# Fitting an antibody to a DUF7674 protein, change by change

A tryptophan sits in a loop of our target, offering its broad indole ring to an approaching antibody. Nearby helices present a mixture of hydrophobic and acidic side chains. The target is a DUF7674 domain-containing protein from Rhodobacterales, possibly just one domain of it, and the binder is an antibody Fv.

Target sequence: MTVLKLYASFRASFAELADATDELHGEAIRAEADPLVYLWFEDLASVLNARMGISDFEAQISRVLTFIDGHWGAGSAEVRACIDTSFVENLFWQVPPHRAEPTWRIMPPRLQNLYIDFHGKPPNLP

Starting design: VH: QVQLVQSGAEVKKPGASVKVSCKAFGYTFTYHLIHWVRQAPGQGLEWVGWINPLDGETNYAQKFQGRVTMTRDTSISTAYMELSRLRSDDTAVYYCARGQSGWYYMDIWGQGTMVTVSS VL: DIQMTQSPSSVSASVGDRVTIACRASESVIVKLNWYQQRPGKAPQLLIYAIIVLESGVPSRFSGSGSGTDFTLTINSLQPEDFATYYCQQSLKTPYTFGGGTKLEIK

The predicted pose of the binder on its target:
Amino acid sequence: MTVLKLYASFRASFAELADATDELHGEAIRAEADPLVYLWFEDLASVLNARMGISDFEAQISRVLTFIDGHWGAGSAEVRACIDTSFVENLFWQVPPHRAEPTWRIMPPRLQNLYIDFHGKPPNLP
Amino acid sequence: QVQLVQSGAEVKKPGASVKVSCKAFGYTFTYHLIHWVRQAPGQGLEWVGWINPLDGETNYAQKFQGRVTMTRDTSISTAYMELSRLRSDDTAVYYCARGQSGWYYMDIWGQGTMVTVSS
Amino acid sequence: DIQMTQSPSSVSASVGDRVTIACRASESVIVKLNWYQQRPGKAPQLLIYAIIVLESGVPSRFSGSGSGTDFTLTINSLQPEDFATYYCQQSLKTPYTFGGGTKLEIK
């Protein structure tokens, strides 16, 4: 699976989130080139960061993290690099501890390990 | 307008320390990393490290570990870089630069601070 | 540390020319490759991030390409204000290393 196929699959499964994420991209990000997909997943992390700790979005965030974890397991080195460096690395940026905790608690262990491997620690939690 | 304004040029003797300031304008100071990059006369760019103004976390290039200290004062939106035990090969222009969200690239740069180390 | 190698170290070109500058990383930087322009006596300015994305206000005559370890900055129809030094930089892992620079001179 390529990063373009990961992107297309995500958009099919999470249309509202994809639309919200598109609104964070400037005109310079184009869905049909591989580097733009990496930037797009960074923006997706930012959209999730803004929704963390908000009860209406808890199920949505859980479904996203499950989707991402599944694609890591089945994914190519390219897909794994995108998930690791564009998505997981950027989760929890500027998220207050009380909002971060519900998402961290339900985050798949593999994705938690990717985060800790990069940052050296979990996000700040209460 | 978004900008970073640095303190003025410094002349120091070997063995001294220098502290350069970088004041941020036009954006929320704690939302972006501040990187420090230096450039010796006629040479290329060398990354020194970053500070996260939100919590004060730092990351230094190994070359500077033990000699550099980066701090900030969020009440005046100002980052600082202090370099100790100065040598003549520390003579350089020192830039601060704002890291874009996600820590990846430096989108706004200060004007630079010339630090000259001579006996 | 990831080593960043630029070539050529300098290039002479005329207004209107097409110029290419190469950057090579010692290991894959995936897409975390950025380009900066530094005019004489000025601070660097971001031109391109994520290999291909033009920073706001950068003219469309600039473009980036490449993948993994091999990257190119291209300037189409060179203008007088483009005579500067250009640096690539990886932002995958610390230390965030720069290439040695390519000085673009008018000739």

Every structure and outcome here is a computational prediction, and none has been tested in the lab. Antibody residues carry a VH or VL label and are numbered sequentially along each chain, while unlabelled residues belong to the target.

At the start, VH Leu33, VH Asn52 and VH Trp103 gather around that tryptophan, Trp93. VL covers a hydrophobic patch made of Pro35, Leu36, Tyr38 and Leu39, and VL Lys32 forms a salt bridge with Glu89. Each candidate is built from and compared with the template, meaning the best design so far.

## VL Ile51Met

VL Ile51Met, in CDR-L2, is predicted to weaken binding. The isoleucine only grazes Pro35, and the methionine candidate cannot be placed on the target reliably. Such a marginal contact does not explain the loss, though a flexible chain may support the loop less well than a branched one. The template keeps isoleucine.

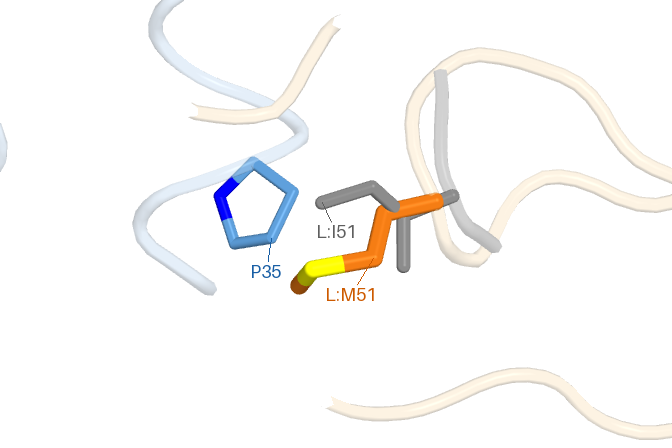
VL Ile51Met beside Pro35, with the old side chain in gray, the new one in orange and the target's residues in blue. The close-ups each come from a single predicted structure, whose polar contacts are dashed; the discussion ignores those that don't recur across predictions.

## VL Ile52Asn

Predicted affinity decreases with VL Ile52Asn, and the change is dropped. This CDR-L2 isoleucine rests against Pro35 and Leu36, whereas the asparagine candidate has no dependable modelled position. A polar amide is probably a poor partner for two side chains that offer it no hydrogen bonds.

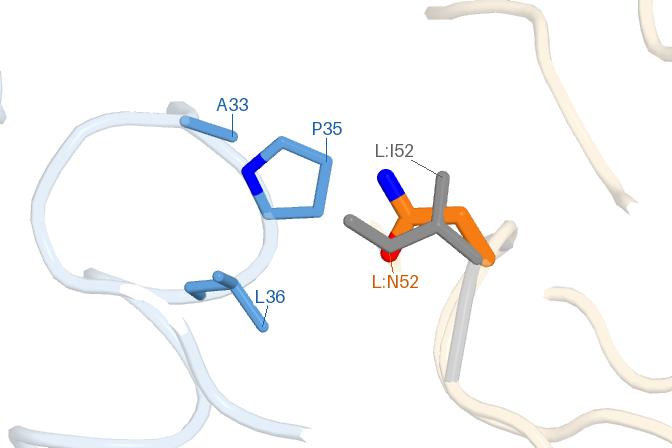
VL Ile52Asn near Ala33, Pro35 and Leu36, with the candidate laid onto the template's pose.

## VL Val31Ile

In CDR-L1, VL Val31Ile is predicted to be deleterious. Valine nestles against Pro35 and Tyr38, and with isoleucine the arrangement of the complex becomes uncertain. Both residues are hydrophobic and branched, which suggests that the trouble is a lack of room for the extra carbon. Valine stays.

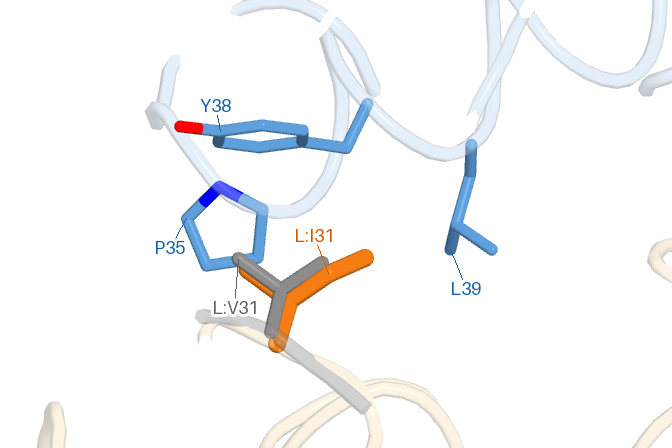
VL Val31Ile with Pro35, Tyr38 and Leu39.

## VH Tyr31Gly

VH Tyr31Gly, in CDR-H1, is predicted to strengthen binding, and this candidate becomes the template. Tyrosine and glycine alike merely brush Trp93 and Gln94, while VL Lys32 and VL Leu92 lose their packing against Thr85. These contacts do not account for the gain. Removing a bulky ring that does little at the interface may let the loop settle more comfortably.

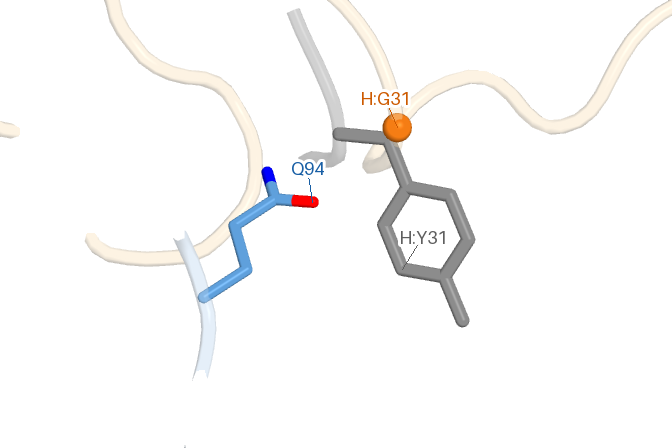
VH Tyr31Gly next to Gln94.

## VL Val53Ile

The predicted effect of VL Val53Ile, in CDR-L2, is negative, so the template is unchanged. Valine leans on Leu39, and isoleucine reaches Leu36 as well. VL Ile30 also picks up Thr85, but VL Ala50 loses Leu39. The larger side chain may nudge its neighbours out of place: touching more of the target need not mean fitting it better.

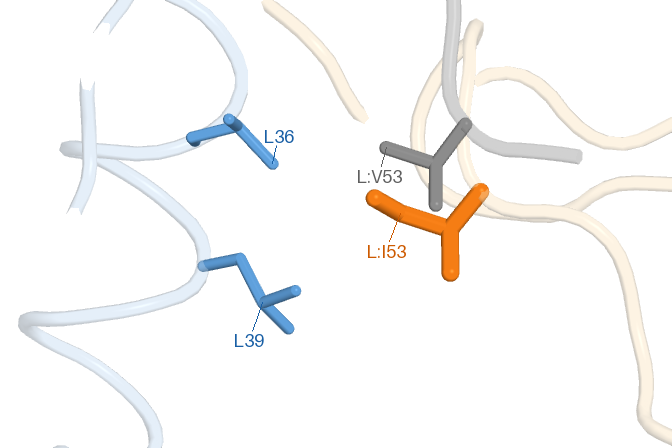
VL Val53Ile alongside Leu36 and Leu39.

## VH Trp103Ser and VL Leu92Arg

With VH Trp103Ser in CDR-H3 and VL Leu92Arg in CDR-L3, predicted affinity is higher, and both are carried forward. In the outgoing template, VH Trp103 is modelled differently from the start, lying against Tyr38, Leu39 and Glu42 and hydrogen bonding to Glu42. The serine has no consistent partner on the target.

VL Leu92 skims Thr85, and the arginine skims Thr85, Glu89 and Phe118. A positive charge may suit the neighbourhood of Glu89, or a smaller residue may relieve crowding around CDR-H3. Because the changes arrive together, neither can claim the credit.

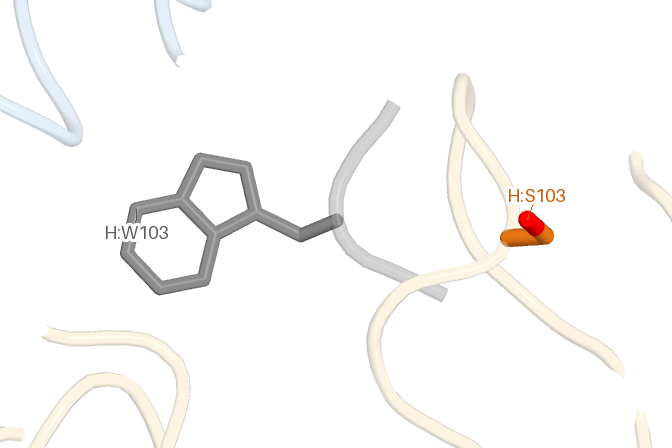
VH Trp103Ser, with the earlier binder laid onto the candidate's pose and no target residue close enough to draw.

## VL Ile52Trp

VL Ile52Trp is predicted to weaken binding severely and is set aside. The isoleucine's fit against Pro35 and Leu36 gives way to a complex that cannot be modelled with confidence. Taken with the asparagine result, this suggests that the position needs both hydrophobic character and moderate size.

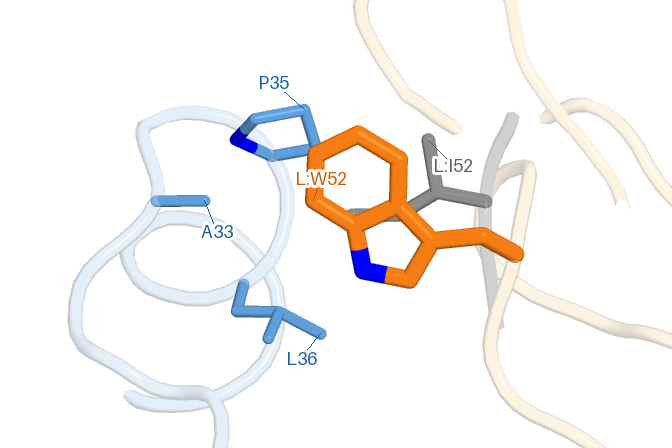
VL Ile52Trp with Ala33, Pro35 and Leu36.

## VH Ser101Gly

VH Ser101Gly, in CDR-H3, is predicted to be neutral. Serine sits against Trp93, and glycine keeps only a glancing touch. That bit of packing apparently contributes little, or the added flexibility offsets its loss. The template retains serine.

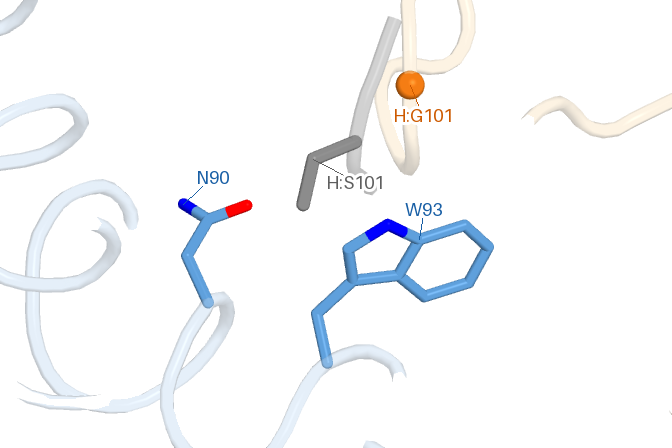
VH Ser101Gly near Asn90 and Trp93.

## VL Ile30Tyr

Predicted affinity is lower with VL Ile30Tyr, so CDR-L1 keeps its isoleucine. In the template this residue spans Tyr38 and Thr85. Tyrosine holds on to Thr85 but exchanges Tyr38 for Ala81, and an alanine's methyl group is plausibly poor compensation for a large aromatic surface.

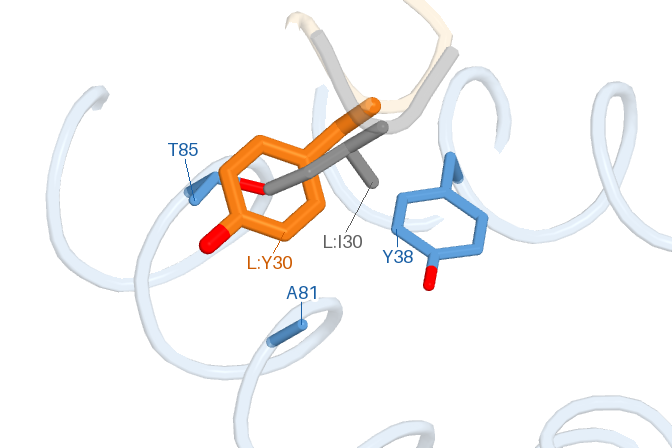
VL Ile30Tyr among Tyr38, Ala81 and Thr85.

## VH Tyr104His

VH Tyr104His, in CDR-H3, leaves predicted affinity about the same and is not adopted. Although this tyrosine hydrogen bonds to Thr85, Glu89 and Asn90 in the starting design, in the current template it only just reaches Glu89. Histidine makes no lasting contact, so there seems to be little to lose in the exchange.

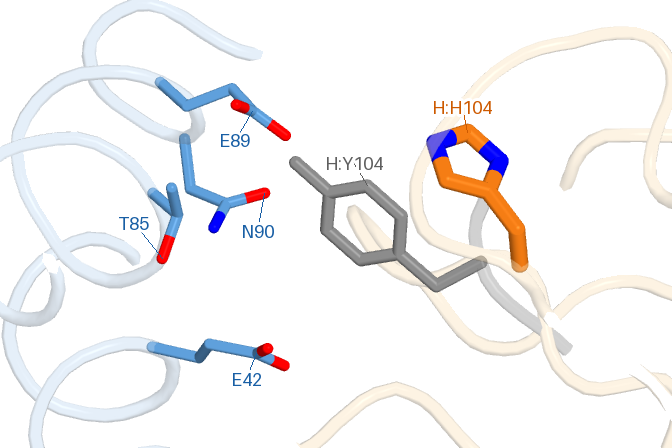
VH Tyr104His with Glu42, Thr85, Glu89 and Asn90.

## VH Gln100Val

The predicted effect of VH Gln100Val is negligible, and glutamine remains. Neither residue engages the target steadily from this CDR-H3 position, which may be why a switch from polar to hydrophobic passes unnoticed.

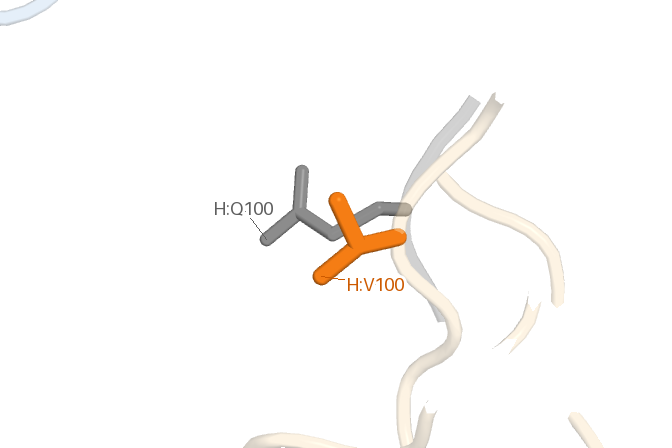
VH Gln100Val, with no target residue near enough to draw.

## VH Asn52Met and VH Tyr104Thr

Combining VH Asn52Met with VH Tyr104Thr sharply decreases predicted affinity, and neither is kept. In CDR-H2, VH Asn52 presses against Trp93 and hydrogen bonds to Gln94, while VH Tyr104 hardly meets Glu89. The candidate yields no trustworthy structure for comparison. Methionine cannot reproduce an amide's hydrogen bonding, making it a reasonable suspect, but the threonine could also be responsible.

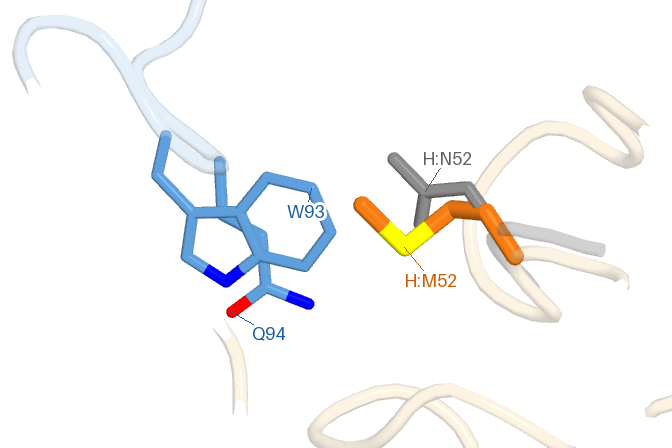
VH Asn52Met beside Trp93 and Gln94.

## VH Asn52His and VH Gly102Ile

VH Asn52His paired with VH Gly102Ile is predicted to be strongly deleterious, and the template stands. VH Asn52 engages Trp93 and Gln94 and VH Gly102 lightly touches Asn90, but where their replacements sit is uncertain. Histidine may fit poorly beside the target loop, and isoleucine may crowd the helices or restrict a bend in CDR-H3. This pair cannot separate those possibilities.

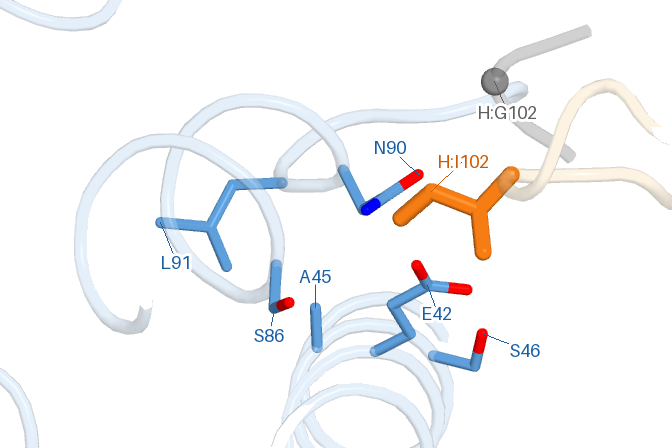
VH Gly102Ile near Glu42, Ser86 and Asn90, with the candidate laid onto the template's pose.

## VH Tyr104Gln

VH Tyr104Gln is predicted to be beneficial and joins the template. Glutamine gives up the tyrosine's faint touch on Glu89 without finding a steady partner. Next door, however, VH Ser103 gains a backbone hydrogen bond to Glu42, while VH Asn52 loses its packing on Trp93 and VL Ile52 its packing on Leu36.

The benefit may therefore be indirect, through the shape of CDR-H3. Since histidine here is predicted to be neutral, simply removing the tyrosine does not seem to be enough.

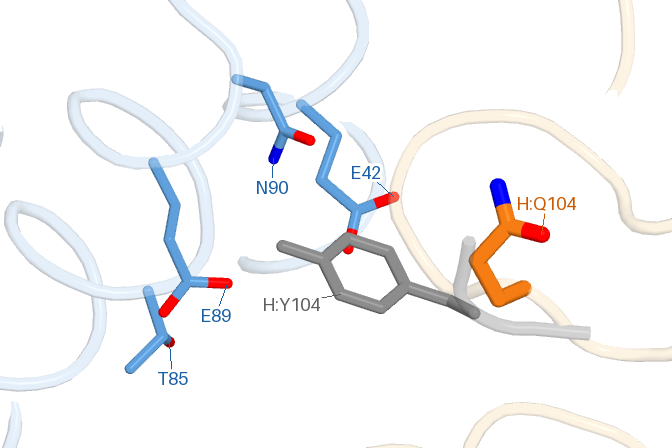
VH Tyr104Gln with Glu42, Thr85, Glu89 and Asn90.

## VH Ser103Phe

For VH Ser103Phe the predicted effect is negative, and serine stays. In this template, serine hydrogen bonds to Glu42 through both backbone and side chain. Phenylalanine keeps the backbone bond and lies across Tyr38, Leu39 and Glu42. In addition, VH Asn52 regains Trp93 and VH Gly102 makes a backbone hydrogen bond to Glu42.

The interface looks fuller, but a carboxylate has traded a hydroxyl partner for a nonpolar ring. Shielding that charge from water may cost more than the new packing returns.

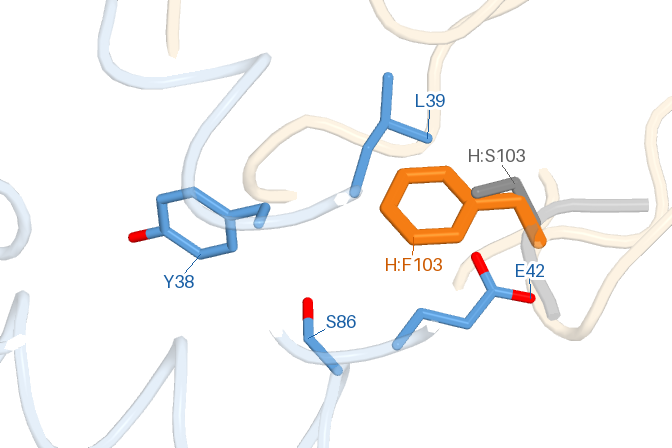
VH Ser103Phe among Tyr38, Leu39, Glu42 and Ser86.

## VH Ser103Lys

Predicted affinity increases with VH Ser103Lys, making this candidate the template. Serine's hydrogen bonds to Glu42 are replaced by a salt bridge. Elsewhere, VH Glu57 gains a salt bridge to Lys121 and VL Lys32 packs against Thr85 again, while VL Ile30 leaves Thr85 and VL Arg92 loses a salt bridge it had formed with Glu89.

Lysine and phenylalanine are both larger than serine, so their opposite outcomes point to chemistry more than size. A flexible, positively charged side chain appears to give Glu42 the partner it needs.

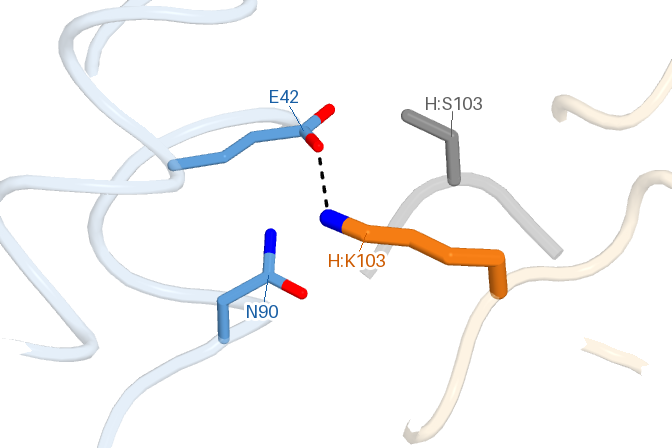
VH Ser103Lys near Glu42 and Asn90, with the earlier binder laid onto the candidate's pose.

## VH Tyr31Gly, Trp103Lys and Tyr104Gln with VL Leu92Arg

The best design overall carries these four changes, with VH position 103 reaching lysine by way of serine. Its predicted affinity is far higher than that of the starting design, and its interface is modelled with confidence.

Final design: VH: QVQLVQSGAEVKKPGASVKVSCKAFGYTFTGHLIHWVRQAPGQGLEWVGWINPLDGETNYAQKFQGRVTMTRDTSISTAYMELSRLRSDDTAVYYCARGQSGKQYMDIWGQGTMVTVSS VL: DIQMTQSPSSVSASVGDRVTIACRASESVIVKLNWYQQRPGKAPQLLIYAIIVLESGVPSRFSGSGSGTDFTLTINSLQPEDFATYYCQQSRKTPYTFGGGTKLEIK

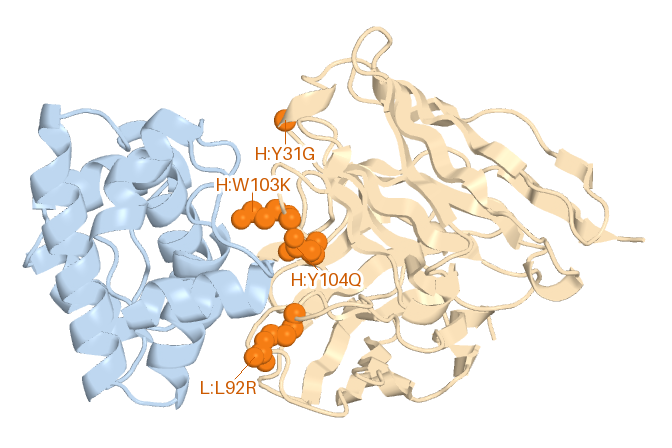
The whole final complex, with the target in pale blue, the binder in pale orange and the side chains that differ from the start as orange spheres.

## What this target wants from a binder

Over Pro35, Leu36, Tyr38 and Leu39, the predictions favor closely fitted hydrophobic side chains. VL Ile30, VL Val31 and VL Ile52 carry this part of the interface, with VL Tyr49 and VL Ala50 covering Leu39. Added bulk at VL positions 30, 31, 52 and 53 is disfavored, as are asparagine at VL 52 and methionine at VL 51.

At the target loop, the favored design keeps VH Leu33 and VH Asn52 against Trp93, while VH Leu54 and the backbone of VH Thr30 meet Gln94. VH Asn52 looks safest left alone, although it is only ever changed as part of a pair. Nearby, glycine is preferred to tyrosine at VH 31.

Around the charged residues, the predictions favor complementary charges: VH Lys103 for Glu42, VL Lys32 for both Glu42 and Glu89, and VH Glu57 for Lys121. In CDR-H3 they favor lysine at VH 103 and glutamine at VH 104, both flexible and polar, over aromatic rings, even when a ring touches more of the target.